Scientist: How does a binder cover exposed hydrophobic side chains while satisfying the charges and backbone groups among them? That is the problem at this site, a surface of strands and loops on a DUF7572 domain-containing protein from Promicromonospora.

The target is: MKRATLLRTRLPQFHGMAALYQLDPPLQGHAHVVVSALQAPQHDRVSGGTTMHAETYVFGSDADGSVTAATELPGSTAGTLDHRTALLGAGYEVAS

The starting minibinder, of 63 residues, is: RNYPALRALSEERLREIFAFARQIVAEMEGKSREEIEEAIERLLYHMGFSLEAIDEVIEVVLN

Folding the sequences together gives this model.
Amino acid sequence: MKRATLLRTRLPQFHGMAALYQLDPPLQGHAHVVVSALQAPQHDRVSGGTTMHAETYVFGSDADGSVTAATELPGSTAGTLDHRTALLGAGYEVAS
Amino acid sequence: RNYPALRALSEERLREIFAFARQIVAEMEGKSREEIEEAIERLLYHMGFSLEAIDEVIEVVLN
């Protein structure tokens, strides 16, 4: 069973809901990831129309929550703001 | 050409926005310019960069 452990619940540099997780085993060599969920209006700068765009990304990070690459990892998913759903998609169950 | 939003970033954040943007461009080789711009906007916005800084960095790395 692959496990994700929440290490830090708030990462102040991110606009959305971002948290640091430790992964056991590592995901593609990353023992730590930042999972960032954000809902933002889609294309509302010009037309004034609003469509909310929910997405959750998994980014490789160091142990302090600094993202090491902008490449999304497995588990990154459109249509959800749920960290657990994204991590399960990568094969990890969030502990506790 | 002045890039005020980029100039307002700390040295570390400036290094990061360029490194991330260039990485996305390299990984999306062969995609349309629009697809690359959209990816940069979405991913860098998650990381806390302002839309103004993102628009400026896109201009530098794709032009």

Colleague: The structures and the effects on binding all come from computational prediction, and none is measured. Binder helix 2 lies along the target loop from Val67 to Thr71. Helix 3 crosses the strands, setting its His46 among target Ser36, Leu38, Glu55, Tyr57 and Phe59. Each mutant is compared with its parent, the best design so far.

Scientist: Binder Phe20 rests on target Val67, Ala69 and Ala70, and Met47 on target Phe59 and Ala70. Does F20L+M47L leave affinity intact?

Colleague: Yes, predicted affinity is about the same, so the parent stays. The pose shifts: Leu20 has no steady partner, and Leu47 moves to target Gln13 and Phe14. Rearranged hydrogen bonds along the loop may offset the lost packing.

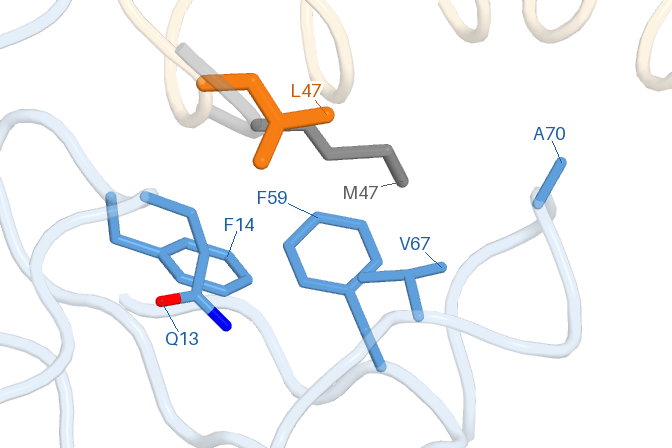
M47L is shown with target Gln13, Phe14, Phe59, Val67 and Ala70 in blue, the old side chain in gray and the new in orange. Each close-up shows one of several predicted models, with close polar atoms joined by dashes; a bond that most other predictions lack is treated as absent in the text.

Scientist: Binder Arg42 forms a salt bridge with target Glu55 and a hydrogen bond with Tyr57, while the binder's Gly48 backbone bonds to target His15. Would R42F+G48Y bind any differently?

Colleague: Yes, more weakly by prediction, with no reliable pose. Phenylalanine cannot replace arginine's polar interactions, and tyrosine may crowd the binder's loop.

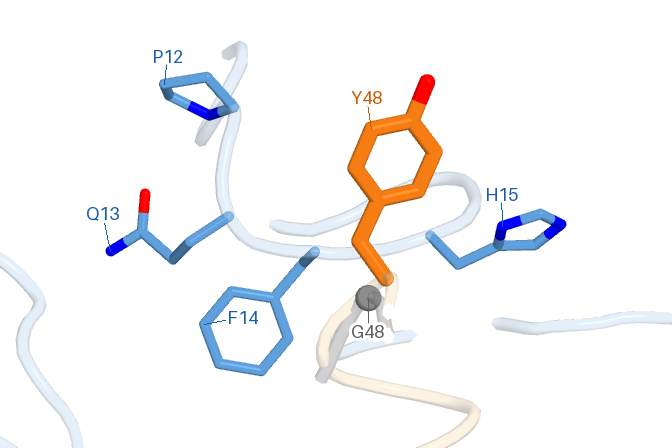
G48Y is shown with target Pro12, Gln13, Phe14 and His15.

Scientist: With those same contacts in play, would R42Y+G48Q tighten or loosen the grip?

Colleague: Loosen it, the prediction says, and the pose is again uncertain. Both replacements can hydrogen-bond, but arginine's charge or glycine's backbone freedom may be missed.

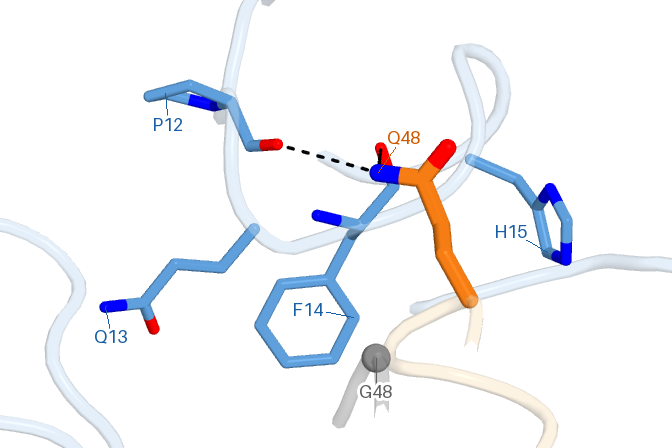
G48Q is shown with target Pro12, Gln13, Phe14 and His15.

Scientist: Binder Ile24 touches target Ala70, as does Met47, which also meets target Phe59. How would you characterise the impact of I24L+M47L on the bound state?

Colleague: It is predicted to be stabilised, and this becomes the parent. Leu24 keeps its contact, while Leu47 nestles among target Phe14, Phe59, Val67 and Ala70. Leucine may fit that hydrophobic patch better while Phe20 is present, though neither mutation is isolated.

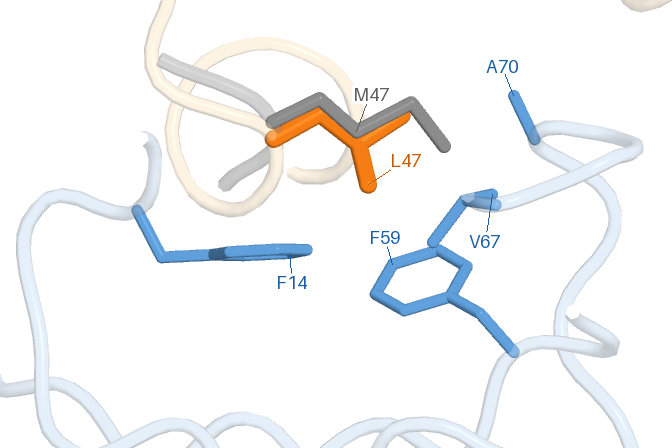
M47L is shown with target Phe14, Phe59, Val67 and Ala70.

Scientist: Binder Glu27 leans on target Thr71 and hydrogen-bonds to it, and Leu44 grazes target Ala70. Does E27D+L44E leave affinity intact?

Colleague: No, predicted affinity drops sharply, and no dependable pose emerges. Aspartate may be too short for that bond, and a charge at 44 may disturb the binder's own packing.

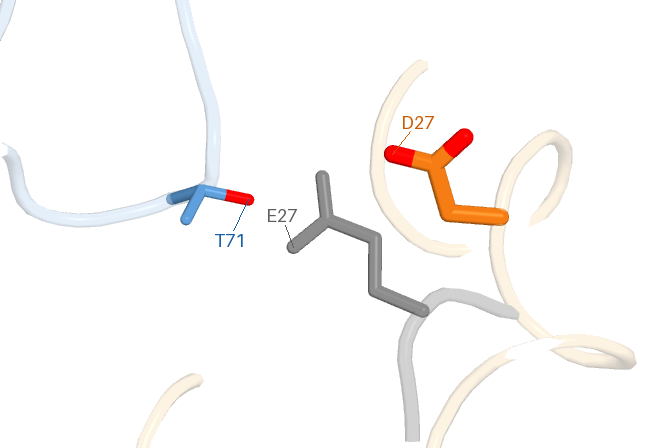
E27D is shown with target Thr71.

Scientist: Binder Leu44 and Phe49 only brush target Ala70 and His15, respectively. Would L44F+F49Y bind differently from the parent?

Colleague: Yes, it is expected to bind more weakly. Phe44 finds no steady partner, Tyr49 stays marginal, and binder Gln23 slips off target Ala69. Extra bulk may nudge the helices out of position.

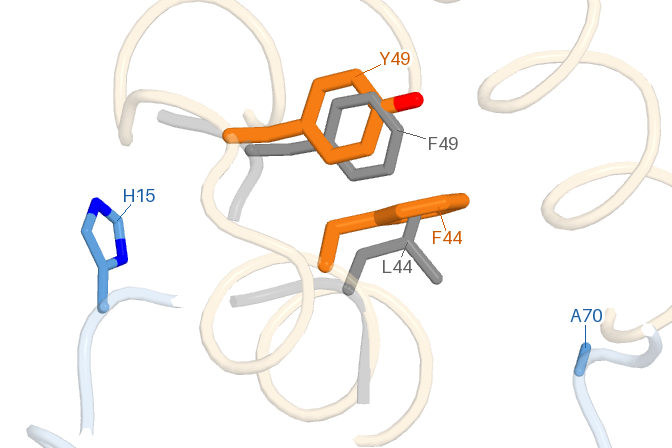
L44F+F49Y is shown with target His15 and Ala70.

Scientist: Binder Phe20 covers the target's Val67 loop, and Leu47 sits in the patch around target Phe59. Would F20L+L47N tighten or loosen the grip?

Colleague: The modelled grip loosens, with no trustworthy pose. Asparagine's amide is probably a poor match for that oily patch, although position 20 changes too.

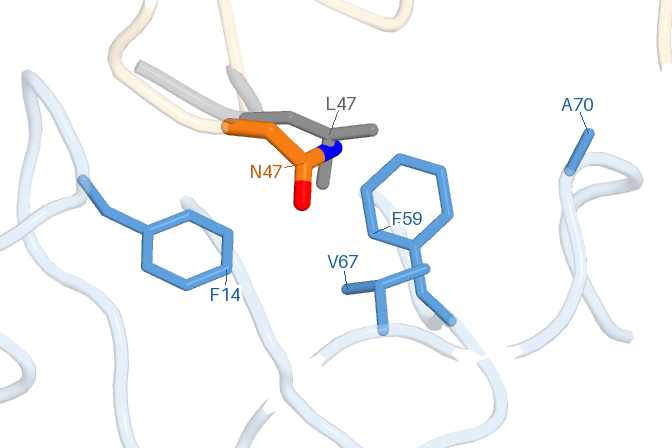
L47N is shown with target Phe14, Phe59, Val67 and Ala70.

Scientist: Binder Glu27 bonds to target Thr71. Binder Tyr45 lies against target His15, Leu38 and Pro41, its backbone bonding to that histidine. What does E27Q+Y45Q do to the bound state?

Colleague: It is computed to be destabilised. The pose is too uncertain to read, but losing the ring's broad packing surface is a plausible cost.

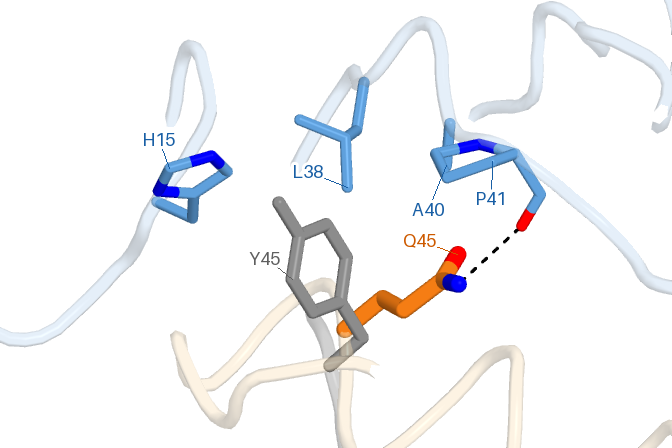
Y45Q is shown with target His15, Leu38, Ala40 and Pro41.

Scientist: F20A+Y45L replaces the binder rings over target Val67 and Leu38. Does affinity stay intact?

Colleague: No, predicted affinity drops. The pose shifts, Ala20 has no lasting contact, and Leu45 keeps only target Pro41. The smaller side chains probably leave too much surface uncovered.

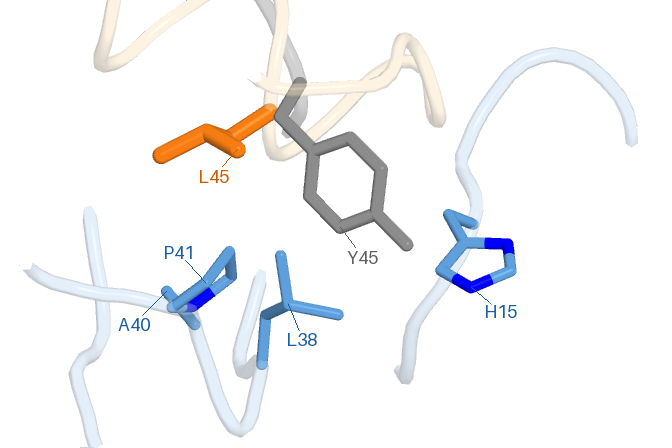
Y45L is shown with target His15, Leu38, Ala40 and Pro41.

Scientist: Binder Phe20 and Glu27 hold the target loop between Val67 and Thr71. Would F20M+E27Q bind any differently?

Colleague: Yes, more weakly, as modelled. Met20 still covers the loop and Gln27 still bonds to target Thr71, so their contacts don't explain it. The cost may lie with binder Gln23, which loses its own bond to that threonine.

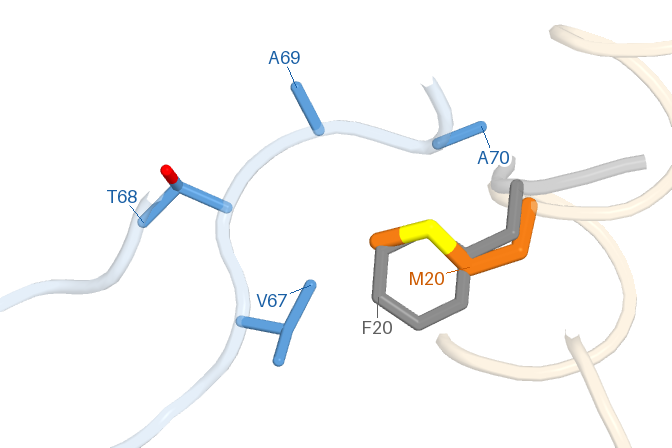
F20M is shown with target Val67, Thr68, Ala69 and Ala70.

Scientist: Binder Leu24 sits against target Ala70, and Glu27 bonds to target Thr71. Would L24Q+E27V tighten or loosen the grip?

Colleague: It is predicted to loosen. Both new residues merely skim the loop. The exchange puts a polar group where packing was and a hydrocarbon where a hydrogen bond was, probably mismatching both spots.

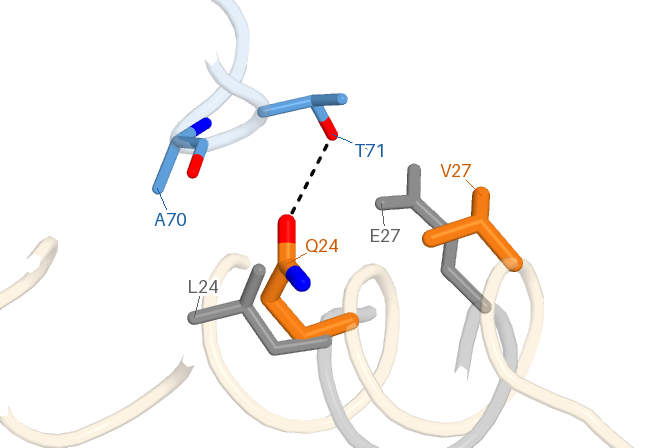
L24Q+E27V is shown with target Ala70 and Thr71.

Scientist: In this parent, Arg42 bonds to target Tyr57, and Tyr45 spans target His15, Leu38 and Pro41. How does R42W+Y45N affect the bound state?

Colleague: The modelled complex is destabilised. Trp42 turns to target Gln42 and His53, Asn45 bonds to target His15 without the ring's packing, and binder His46 loses target Glu55. The new contacts apparently don't repay those losses.

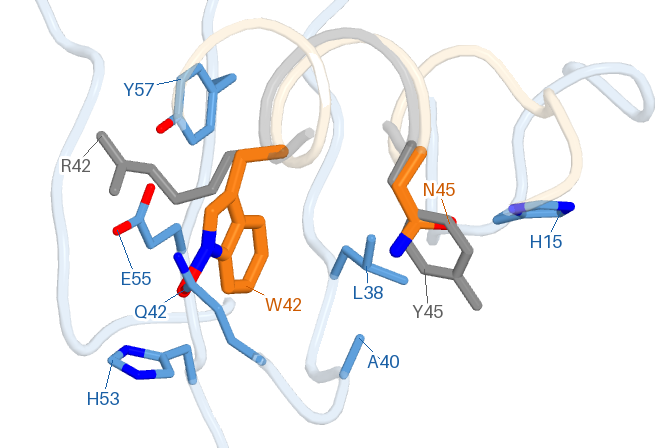
R42W+Y45N is shown with target His15, Leu38, Gln42, His53, Glu55 and Tyr57.

Scientist: Binder Phe20 contacts target Val67, Ala69 and Ala70, and Leu43 lies on target Tyr57 and Phe59. Does F20K+L43N leave affinity intact?

Colleague: No, predicted affinity actually increases greatly, making this the parent. Lys20 keeps those contacts and adds a hydrogen bond to the target's Val67 backbone. Asn43 bonds to target Glu72 and the backbone of Ala70. Elsewhere, binder Arg13 gains a bond to target Gln13. Satisfying the loop's polar groups probably helps, though the mutations arrive together.

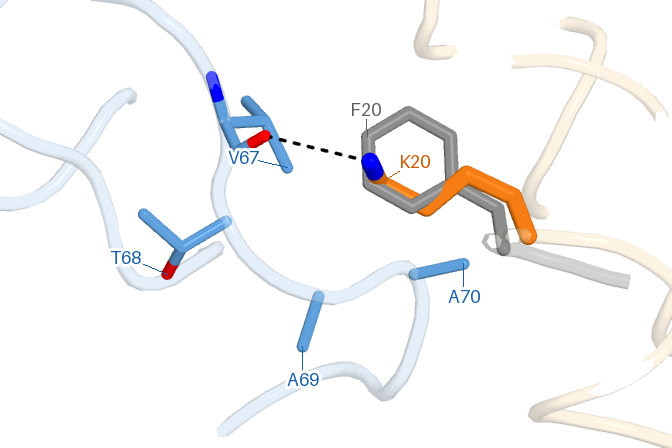
F20K is shown with target Val67, Thr68, Ala69 and Ala70.

Scientist: Binder Lys20 now has that backbone bond, and Leu24 touches target Ala70. Would K20A+L24I bind any differently?

Colleague: No, essentially no differently in the prediction, and the parent stays. Ala20 hardly reaches the loop, Ile24 keeps target Ala70, and binder Glu34 gains a salt bridge to target Arg45. Lysine seems dispensable here, which hints that Asn43 matters more, unless the new bridge compensates.

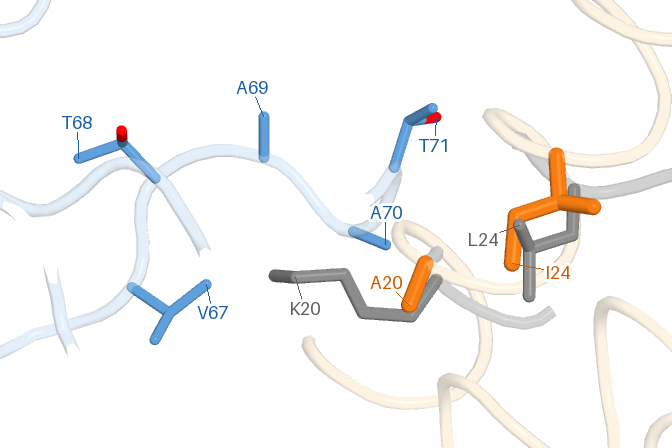
K20A+L24I is shown with the target loop from Val67 to Thr71.

Scientist: Near Lys20's hold on target Val67, binder Gln23 touches target Ala69 and bonds to Thr71 and the Ala70 backbone. Would K20L+Q23A tighten or loosen the grip?

Colleague: Loosen it greatly, by prediction. Leu20 still meets target Ala69 and Ala70, but Ala23 has no steady partner, and binder Arg13 loses its bond. Since lysine was replaceable before, losing Gln23 is the likelier cause, though leucine could contribute.

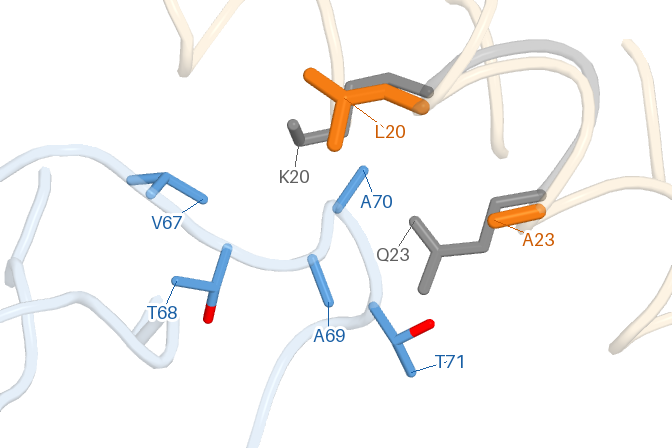
K20L+Q23A is shown with the target loop from Val67 to Thr71.

Scientist: Binder Asn43 bonds to target Ala70 and Glu72, while Gly48 skims target Gln13, Phe14 and His15. What is the impact of N43F+G48S on the bound state?

Colleague: It is predicted to be strongly destabilised. Phe43 presses against target Phe59, Val67 and Ala70, and Ser48 bonds to the target backbone at Gln13 and His15, but binder Lys20 loses its packing. The ring cannot make asparagine's hydrogen bonds and may crowd the loop.

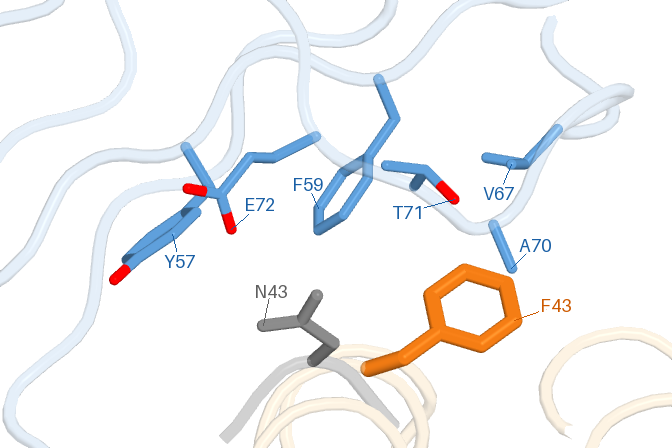
N43F is shown with target Tyr57, Phe59, Val67, Ala70 and Glu72.

Scientist: Binder Arg1, at the chain's start, and Glu37, in helix 3, have no lasting contact with the target. Does R1S+E37R leave affinity intact?

Colleague: No, computed affinity actually increases, and this becomes the parent. Ser1 has no steady partner, and Arg37 sits near target Arg45, where like charges should repel. The contacts don't explain this gain.

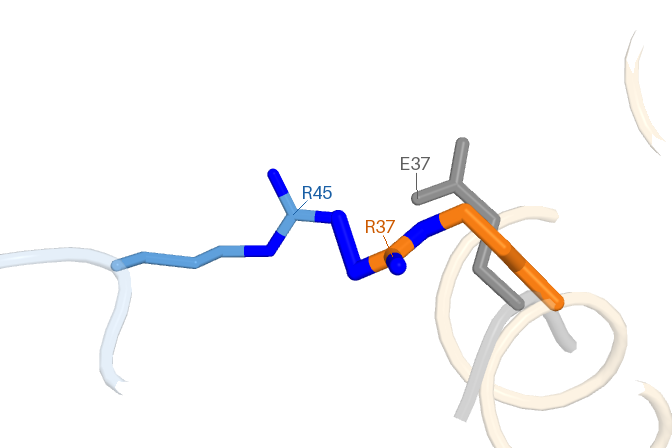
E37R is shown with target Arg45.

Scientist: Binder Tyr45 now covers target His15, Leu38, Ala40 and Pro41, and Leu51, in helix 4, meets that same proline. Would Y45N+L51V bind differently?

Colleague: Yes, far more weakly in the prediction, without a reliable pose. Shrinking both side chains probably strips away the packing around target Pro41.

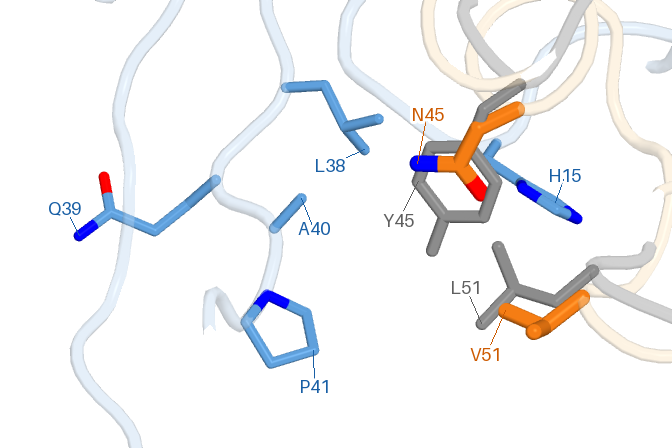
Y45N+L51V is shown with target His15, Leu38, Gln39, Ala40 and Pro41.

Scientist: Binder Asn43 now lies against target Tyr57 and Phe59 while keeping its loop bonds, and Tyr45 reaches from target His15 to Pro41. Would N43Q+Y45F tighten or loosen the grip?

Colleague: The expected grip is much looser. Gln43 touches only target Tyr57, without the hydrogen bonds. Phe45 keeps target His15 and Leu38 but loses Ala40 and Pro41. An extra methylene may misplace the amide, and tyrosine's hydroxyl may help seat its ring, but the effects cannot be separated.

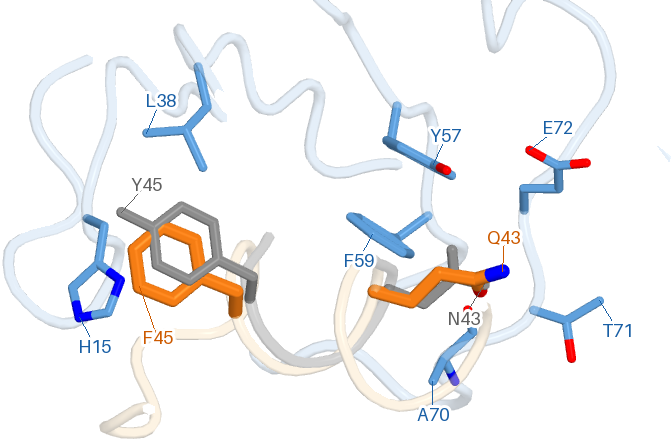
N43Q+Y45F is shown with target His15, Leu38, Tyr57, Phe59, Ala70 and Glu72.

Scientist: Which design comes out best overall?

Colleague: The one carrying R1S+F20K+I24L+E37R+L43N+M47L, which has a confidently modelled interface and is predicted to bind far better than the start.

Its sequence is: SNYPALRALSEERLREIFAKARQLVAEMEGKSREEIREAIERNLYHLGFSLEAIDEVIEVVLN

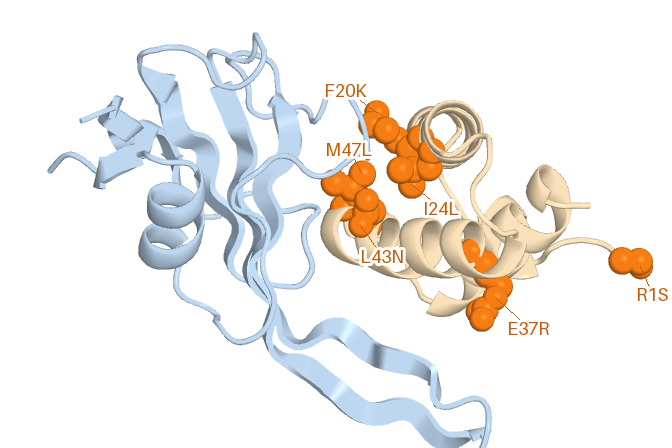
The whole final complex is shown with the target pale blue, the binder pale orange and the side chains that differ from the start as orange spheres.

Scientist: So what does this target want from a binder?

Colleague: The predictions favor compact hydrophobic packing bordered by well-placed hydrogen bonds. On binder helix 3, that means leucine at 47 against target Phe59, Val67 and Ala70, tyrosine at 45 across target His15, Leu38 and Pro41, and asparagine's short amide at 43 for target Glu72 and the Ala70 backbone. Binder Arg42 and His46 both engage target Glu55 and Tyr57, though His46 is never varied.

On helix 2, they favor glutamine at 23 and glutamate at 27 along the target loop, with leucine or isoleucine at 24. Position 20 is more forgiving, accepting lysine or, alongside Ile24, alanine.

Because the mutations come in pairs, the warnings are inferences. The predictions argue against aromatics at 42, longer or bulkier residues at 43, polar groups at 24 or 47, and replacing Leu44, Tyr45 or Gly48. Even conservative substitutions can be costly where a side chain's reach has to match its partner.